A minibinder series against a putative DNA binding protein from Xenorhabdus bovienii

Here is our target, the Xenorhabdus protein or possibly one domain of it: MNAQRLVAARKARRVSQQELGEALGINPEQAIGRISRYERGVSTPAYKIVRQIAKILNMPSWYFYTEDDDFAEQVLILYRENNPNRLLITKLQEQVQAQEYQEYTDALKEIQKIIGSLKNL

And here is the starting binder, 72 residues long: SSEETDEELEQILIAIIKLLEEAVRLAKKGPSGEYVKEIKKKLARVVELKAEFERVDVLFKRAEAEEEAAAQ

This is the structural model for those sequences.
């Protein structure tokens, strides 16, 4: 799990470390410490725990496994802002106007379709 | 066991995300037909891996339910 993704997703939902830890069933006295260790990369949760975190934060679990910061930020914007005009894929599509790029445009649409289909993972 | 299937799900997911990040990186290079062919190949692999994830997830949920029942 990429610890920076946890920080970003938690803050985007305005959920405190205390609140997240308690929602995971962690003892209130240990909640901040446990979440802080995950966010600093000192401790790594199992995928089962990552899925629980994802459910609490209303993010797909796969977001926490993204390594490319630009890709991750676009995904976070999609799920937080719901503004497709700010997405990289939309910007790439706007740059392509010629019919000779139809296969490229189709490939971009397929990327967006697949990303959307992973929402419930 | 649910722990084993949980780890398998994680590995499939890592593979899916790597392929998607690579596909986007190729797309950023422009509308070259050579890059488009590579993107399509990667996306086809993602579809296969997603189907595998779904199959393993059924096994995970079954194993988890059996373990919870045994603990009752």
């Amino acid at each position: 799990m990429n610890a920076q993704r946890l920080v970003a997703a938690r803050k985007a939902r305005r959920v405190s470390q205390q609140e997240l830890g308690e929602a995971l069933g962690i003892n209130p006295e240990q909640a901040i410490g446990r979440i802080s260790r995950y966010e600093r990369g000192v401790s790594t949760p199992a995928y089962k725990i990552v899925r629980q975190i994802a459910k609490i934060l209303n993010m797909p679990s796969w977001y926490f496994y993204t390594e490319d910061d630009d890709f991750a930020e676009q995904v976070l914007i999609l799920y937080r802002e719901n503004n497709p005009n700010r997405l990289l894929i939309t910007k790439l599509q706007e740059q392509v106007q010629a019919q000779e790029y139809q296969e490229y445009t189709d490939a971009l649409k397929e990327i967006q379709k697949i990303i959307g289909s992973l929402k419930n993972l | 066991s649910s722990e084993e299937t949980d780890e398998e799900l994680e590995q499939i997911l890592i593979a899916i995300i790597k392929l998607l990040e690579e596909a986007v990186r190729l797309a950023k290079k422009g509308p070259s037909g050579e890059y488009v062919k590579e993107i399509k190949k990667k996306l086809a692999r993602v579809v296969e891996l997603k189907a595998e994830f779904e199959r393993v997830d059924v096994l995970f949920k079954r194993a988890e339910a059996e373990e919870e029942a045994a603990a009752q």

The site is mostly helical. The binder's first helix runs past the target's aromatic Tyr47, Trp62, Tyr65 and Phe71, with basic Lys48 and Arg51 at one end and an acidic loop toward the other. Its second helix meets the target from Glu103 to Leu121. Every structure and outcome here is computed, and none is measured.

Each round modifies the running best. I spell out binder residues, as in leucine 9, and keep three-letter names for the target.

Round 1. We change aspartate 6 to valine and valine 36 to leucine. The aspartate hydrogen-bonds to the backbone of Tyr47 and Lys48 and pairs with Arg51; valine 36 touches Glu103 and Tyr104. Predicted binding is about the same, so we keep the start. Both replacements preserve the packing, which perhaps cushions the loss of polar bonds.

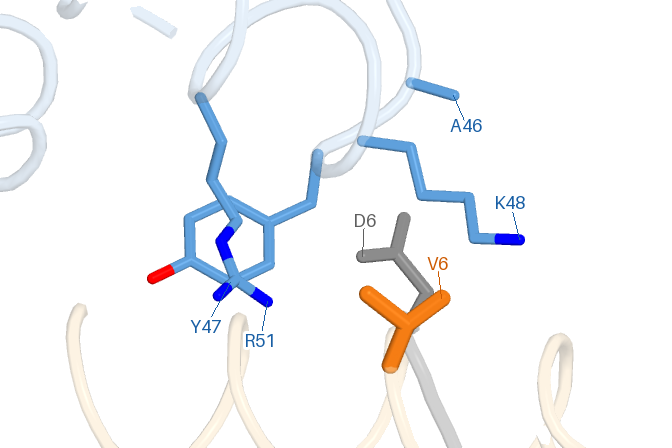
Aspartate 6 to valine beside Tyr47, Lys48 and Arg51, with the old side chain gray, the new one orange and target residues blue. Dashes in these pictures mark polar contacts in a single prediction; some don't hold up in repeat predictions, and the text doesn't count them.

Round 2. We take glutamate 21 to leucine, isoleucine 39 to valine and phenylalanine 60 to aspartate. The glutamate bonds to the loop backbone at Glu67 and Asp68; the others touch Ile111 and Arg51, respectively. The result is a predicted loss. Leucine cannot make those bonds, and both smaller side chains only graze the target, so all three may contribute.

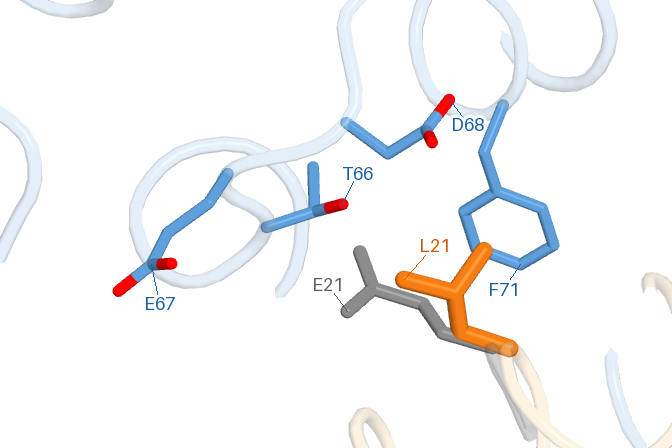
Glutamate 21 to leucine, beside Glu67, Asp68 and Phe71.

Round 3. Now it is glutamate 21 to arginine at that loop, valine 46 to isoleucine near Ile114, and phenylalanine 60 to glutamine at Arg51. This variant is predicted to bind more weakly. Arginine pairs with Asp68 and isoleucine reaches Ile114, but the backbone bonds disappear, suggesting that opposite charge cannot replace them.

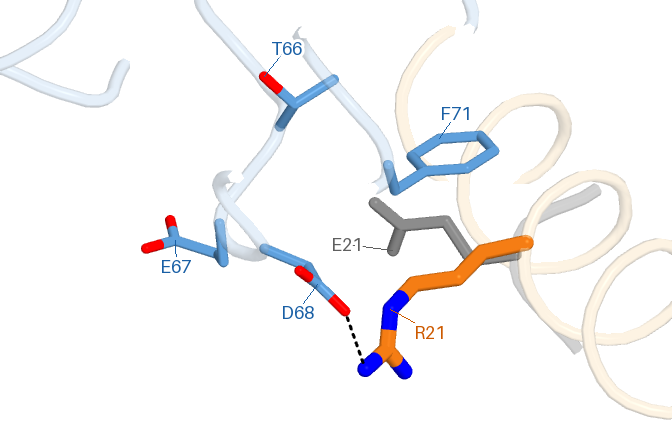
Glutamate 21 to arginine, beside Glu67, Asp68 and Phe71.

Round 4. We change isoleucine 17 to serine and valine 24 to phenylalanine. The isoleucine rests on Trp62, Tyr65 and Thr66, the valine on Phe71. We get a predicted gain and a new running best. Serine gives up Trp62, while the ring spans Asp70, Phe71, Gln74 and Leu88. That wider coverage may help, though neither substitution is tested alone.

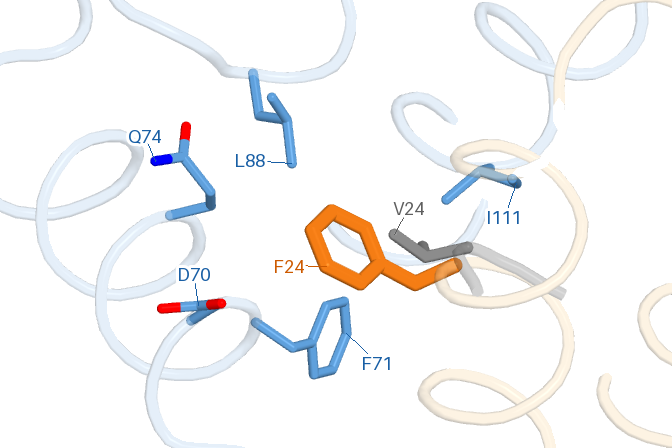
Valine 24 to phenylalanine, among Asp70, Phe71, Gln74 and Leu88.

Round 5. Next come isoleucine 16 to leucine and serine 17 to glutamine. The first grazes Leu118 and Leu121; the second touches Tyr65 and Thr66. Predicted binding weakens. Yet leucine settles against Leu118 and glutamine bonds to the Tyr65 backbone, so the new contacts offer no clear explanation.

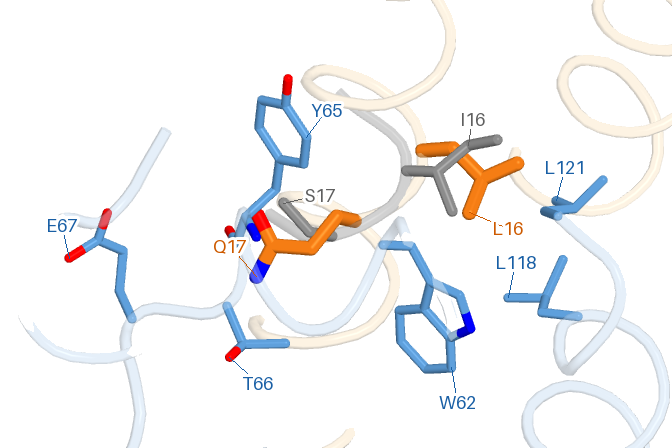
Isoleucine 16 to leucine and serine 17 to glutamine, with Tyr65, Thr66 and Leu118.

Round 6. We take leucine 9 to tyrosine and proline 31 to alanine. The leucine lies against Tyr47, and the proline, in the binder's loop, against Tyr104. The predicted loss is large. Both contacts survive, but aspartate 6 loses its backbone bonds. Tyrosine may crowd this end of the helix, or alanine may loosen the loop.

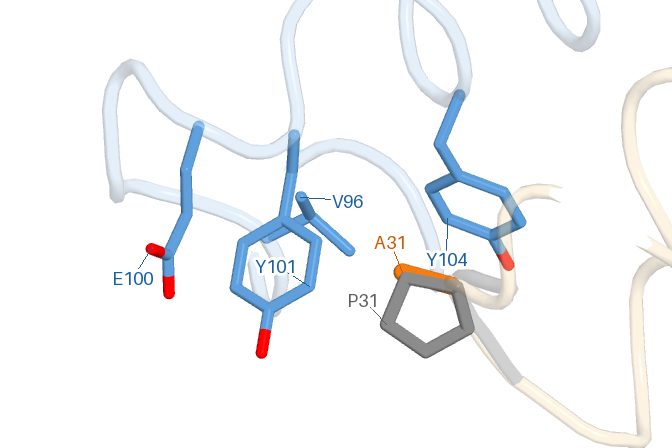
Proline 31 to alanine, near Tyr101 and Tyr104.

Round 7. Consider phenylalanine 24 to leucine, in the patch around Phe71, with valine 36 to leucine, against Glu103 and Tyr104. The prediction hardly moves, and the running best stands. Leucine 24 shifts to Ile89 and leucine 36 keeps Glu103. New bonds elsewhere, including serine 17 with Trp62, may compensate for the missing ring.

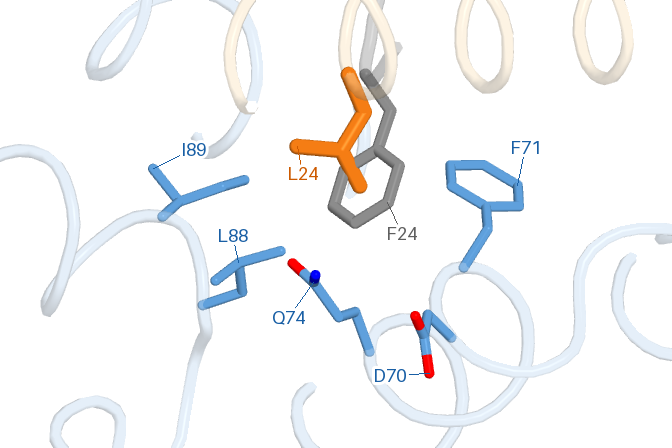
Phenylalanine 24 to leucine, with Phe71, Gln74 and Ile89.

Round 8. We change leucine 13 to lysine, leucine 43 to tyrosine and glutamate 64 to glutamine. Leucine 13 nestles among Tyr47, Trp62 and Tyr65; leucine 43 meets Glu110, Ile111 and Ile114; the glutamate grazes Lys48. The variant is predicted to bind far more weakly and cannot be placed reliably on the target. Burying a charge among aromatic rings is a plausible cause.

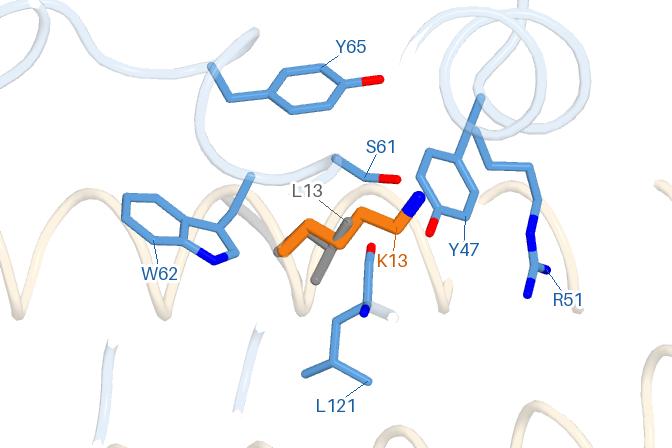
Leucine 13 to lysine, laid onto the earlier design's pose, with Tyr47, Trp62 and Tyr65.

Round 9. Here we have glutamate 10 to tryptophan and leucine 13 to glycine. Both original residues touch that aromatic cluster, and the glutamate hydrogen-bonds to Tyr65. A large predicted loss follows. Tryptophan keeps the packing without the bond, and glycine scarcely reaches Trp62, probably leaving a cavity and a less stable helix.

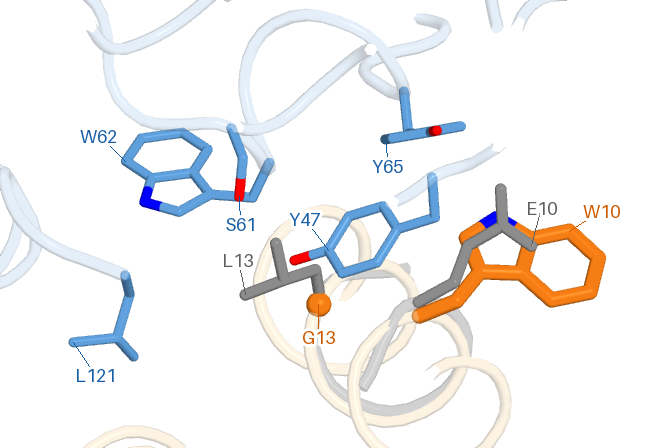
Glutamate 10 to tryptophan and leucine 13 to glycine, with Tyr47, Trp62 and Tyr65.

Round 10. We take aspartate 6 to tryptophan, lysine 28 to glutamate and valine 47 to arginine. The aspartate holds the backbone of Tyr47 and Lys48, the lysine pairs with Asp70, and the valine brushes Ile114. Binding is predicted to weaken. Tryptophan adds packing with Arg51 and arginine with Ile114, apparently too little to repay the lost hydrogen bonds and salt bridge.

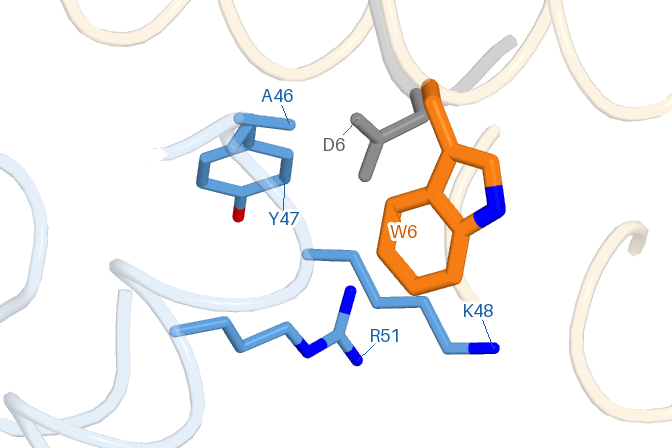
Aspartate 6 to tryptophan, beside Tyr47, Lys48 and Arg51.

Round 11. Now we change leucine 9 to asparagine, against Tyr47, and phenylalanine 24 to asparagine, in the Phe71 patch. This design is predicted to bind much more weakly. Asparagine 9 still meets Tyr47, while asparagine 24 keeps only Phe71. Small polar amides probably cover these rings poorly.

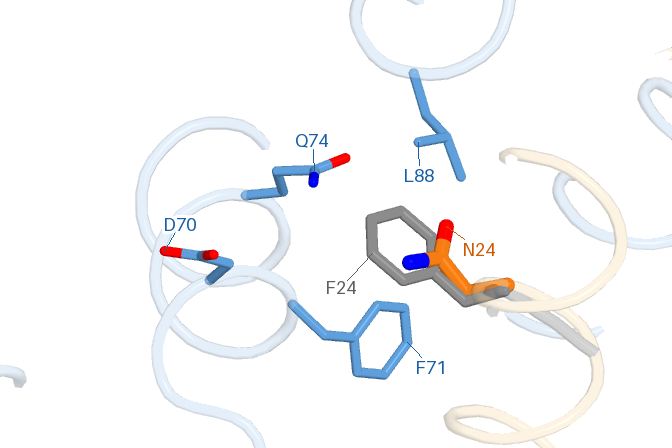
Phenylalanine 24 to asparagine, among Asp70, Phe71, Gln74 and Leu88.

Round 12. The substitutions are glutamate 21 to lysine and valine 46 to isoleucine. The glutamate holds the loop backbone; the valine now touches Ile114 and Leu118. We see a predicted loss. Isoleucine makes little contact, and lysine keeps Asp68 and Phe71 without the backbone bonds, again suggesting that those matter.

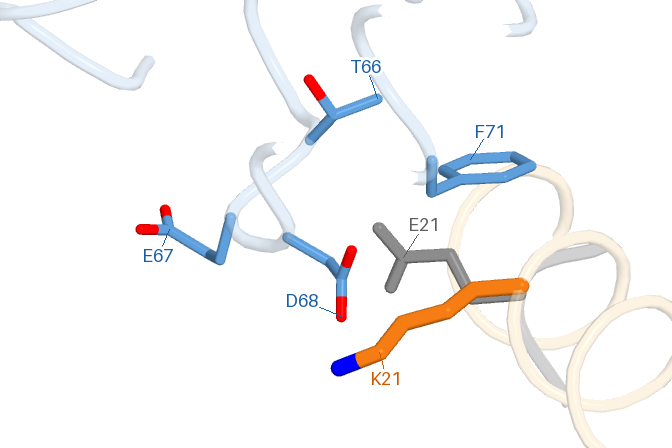
Glutamate 21 to lysine, beside Glu67, Asp68 and Phe71.

Round 13. On the second helix we change valine 36 to isoleucine and lysine 50 to alanine. The valine meets Glu103 and Tyr104; the lysine lies along Ser117, Leu118 and Leu121. Predicted affinity falls. Isoleucine keeps both partners, while alanine only skims Leu118, making the shortened side chain the likelier cause.

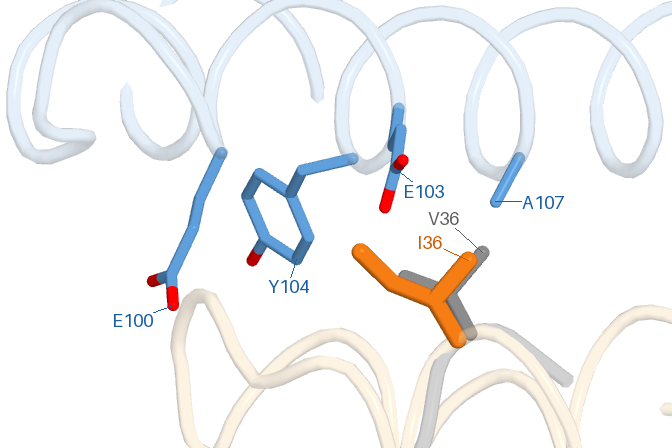
Valine 36 to isoleucine, near Glu103 and Tyr104.

Round 14. We pair leucine 9 to tyrosine, at Tyr47, with leucine 20 to alanine, where the leucine touches Trp62, Phe71 and Leu118. Predicted binding drops sharply. Alanine keeps only Phe71; tyrosine stays on Tyr47, but phenylalanine 53 loses its contact there. As in round 6, tyrosine may be crowding its neighbours.

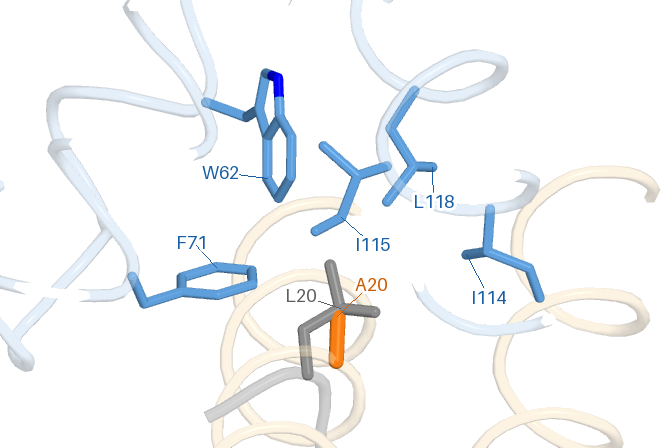
Leucine 20 to alanine, among Trp62, Phe71 and Leu118.

Round 15. We take glutamate 21 to lysine, at the acidic loop, and leucine 43 to tyrosine, against Glu110, Ile111 and Ile114. The pair gives a predicted loss. Lysine retains only Asp68 and tyrosine lets go of Ile111, so missing backbone bonds and poorer packing may both count.

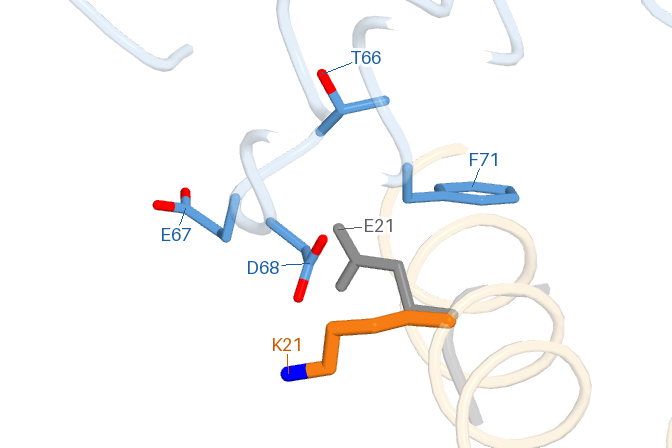
Glutamate 21 to lysine, with Thr66, Glu67, Asp68 and Phe71.

Round 16. Next are aspartate 6 to phenylalanine, alanine 23 to valine and glutamate 64 to tryptophan. The aspartate bonds to the target backbone; the others graze Ile111 and Lys48, respectively. The prediction is for far weaker binding. Valine gains packing with Ile111 and tryptophan remains peripheral. As in round 10, a ring at position 6 reaches Arg51 while phenylalanine 53 leaves Tyr47, hinting at crowding.

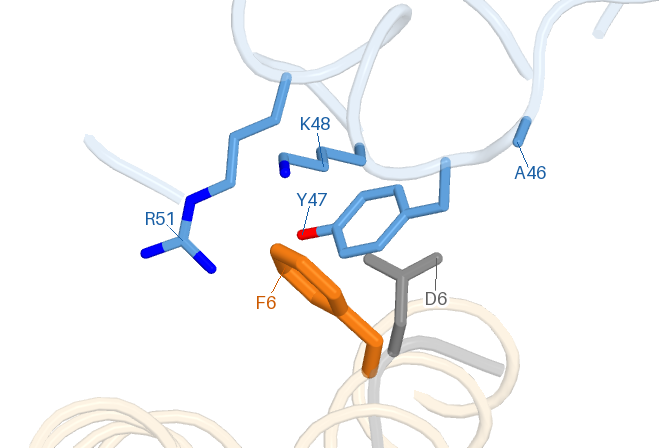
Aspartate 6 to phenylalanine, beside Tyr47, Lys48 and Arg51.

Round 17. We change leucine 20 to alanine, valine 36 to asparagine and lysine 50 to glutamine. Their old contacts include Phe71, Glu103 and Ser117, respectively. This variant is predicted to bind more tightly and becomes the running best. Alanine touches Trp62 and Phe71, asparagine hydrogen-bonds to Glu103, and glutamine to Ser117. Those bonds may drive the gain, and alanine's acceptance here points to tyrosine 9 as the trouble in round 14.

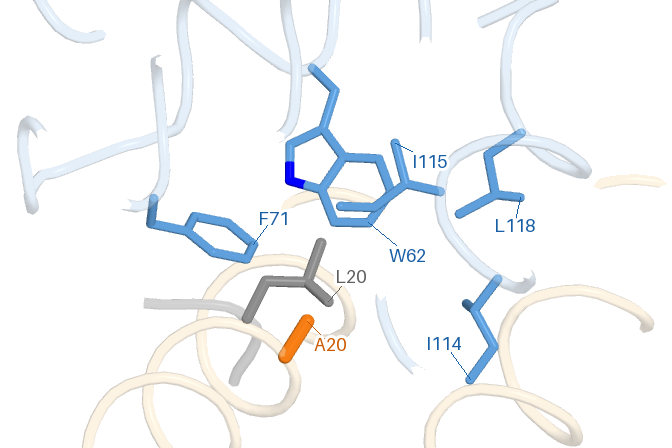
Leucine 20 to alanine, with Trp62, Phe71 and Leu118.

Round 18. We take aspartate 6 to serine, alanine 27 to glutamate and glutamine 50 to aspartate. Aspartate 6 has its backbone bonds and an Arg51 salt bridge, the alanine brushes Tyr104, and the glutamine bonds to Ser117. There is a large predicted loss. Serine keeps only Tyr47 packing and the new acids hardly engage, so losing bonds on both helices is the likely reason.

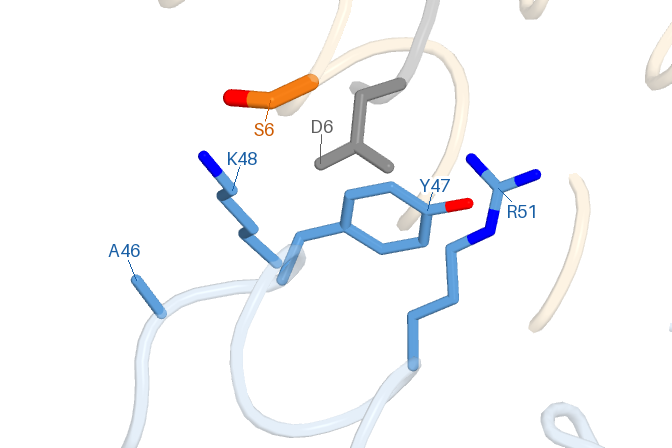
Aspartate 6 to serine, beside Tyr47, Lys48 and Arg51.

Round 19. We change leucine 13 to valine and serine 17 to valine. The leucine sits in the aromatic cluster; the serine bonds to Trp62 and the Tyr65 backbone. The outcome is a predicted gain, and both are carried forward. Valine 13 keeps all three rings, while valine 17 covers Trp62, Tyr65 and Thr66. Compact nonpolar side chains seem to fit well together here.

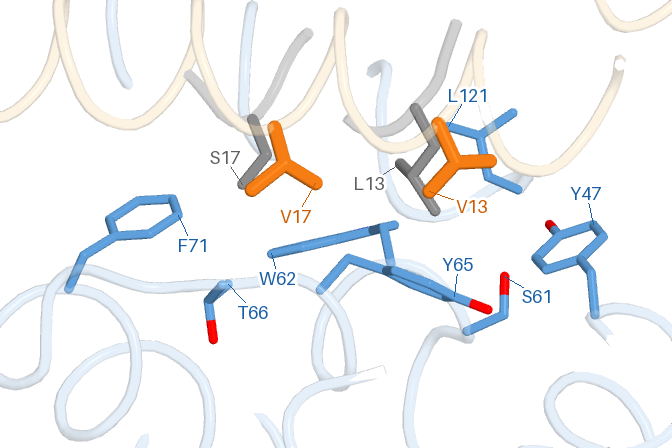
Leucine 13 to valine and serine 17 to valine, with Tyr47, Trp62, Tyr65 and Thr66.

The overall best combines rounds 4, 17 and 19, and is predicted to bind far more tightly than the start, with a confidently modelled interface. Its sequence is: SSEETDEELEQIVIAIVKLAEEAFRLAKKGPSGEYNKEIKKKLARVVELQAEFERVDVLFKRAEAEEEAAAQ

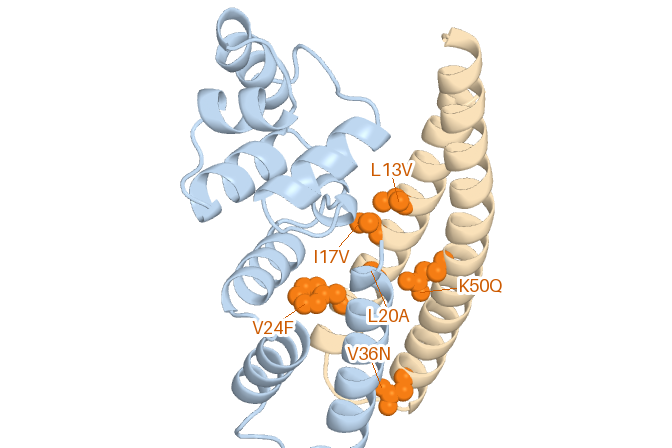
The final complex, with the target pale blue, the binder pale orange and side chains that differ from the start as orange spheres.

So what does this target want? Substitutions come in groups, so each position's role is an inference. The predictions favor a nonpolar stripe along the first helix: leucine 9 on Tyr47, valines 13 and 17 against Trp62 and Tyr65, and a sizeable hydrophobic residue at 24, such as phenylalanine on Phe71. Position 20 can be small.

Around that stripe, they favor polar anchors: aspartate 6 and glutamate 21 on the target backbone, glutamate 10 on Tyr65, and lysine 28 opposite Asp70. On the second helix, they favor leucine 43 against Ile114, with hydrogen-bonding amides at 36 and 50.

They argue against rings at 6, 9 or 43, lysine or glycine at 13, asparagine at 9 and 24 together, very short side chains at 50, and trading glutamate 21 for a positive charge simply because the target's loop is acidic.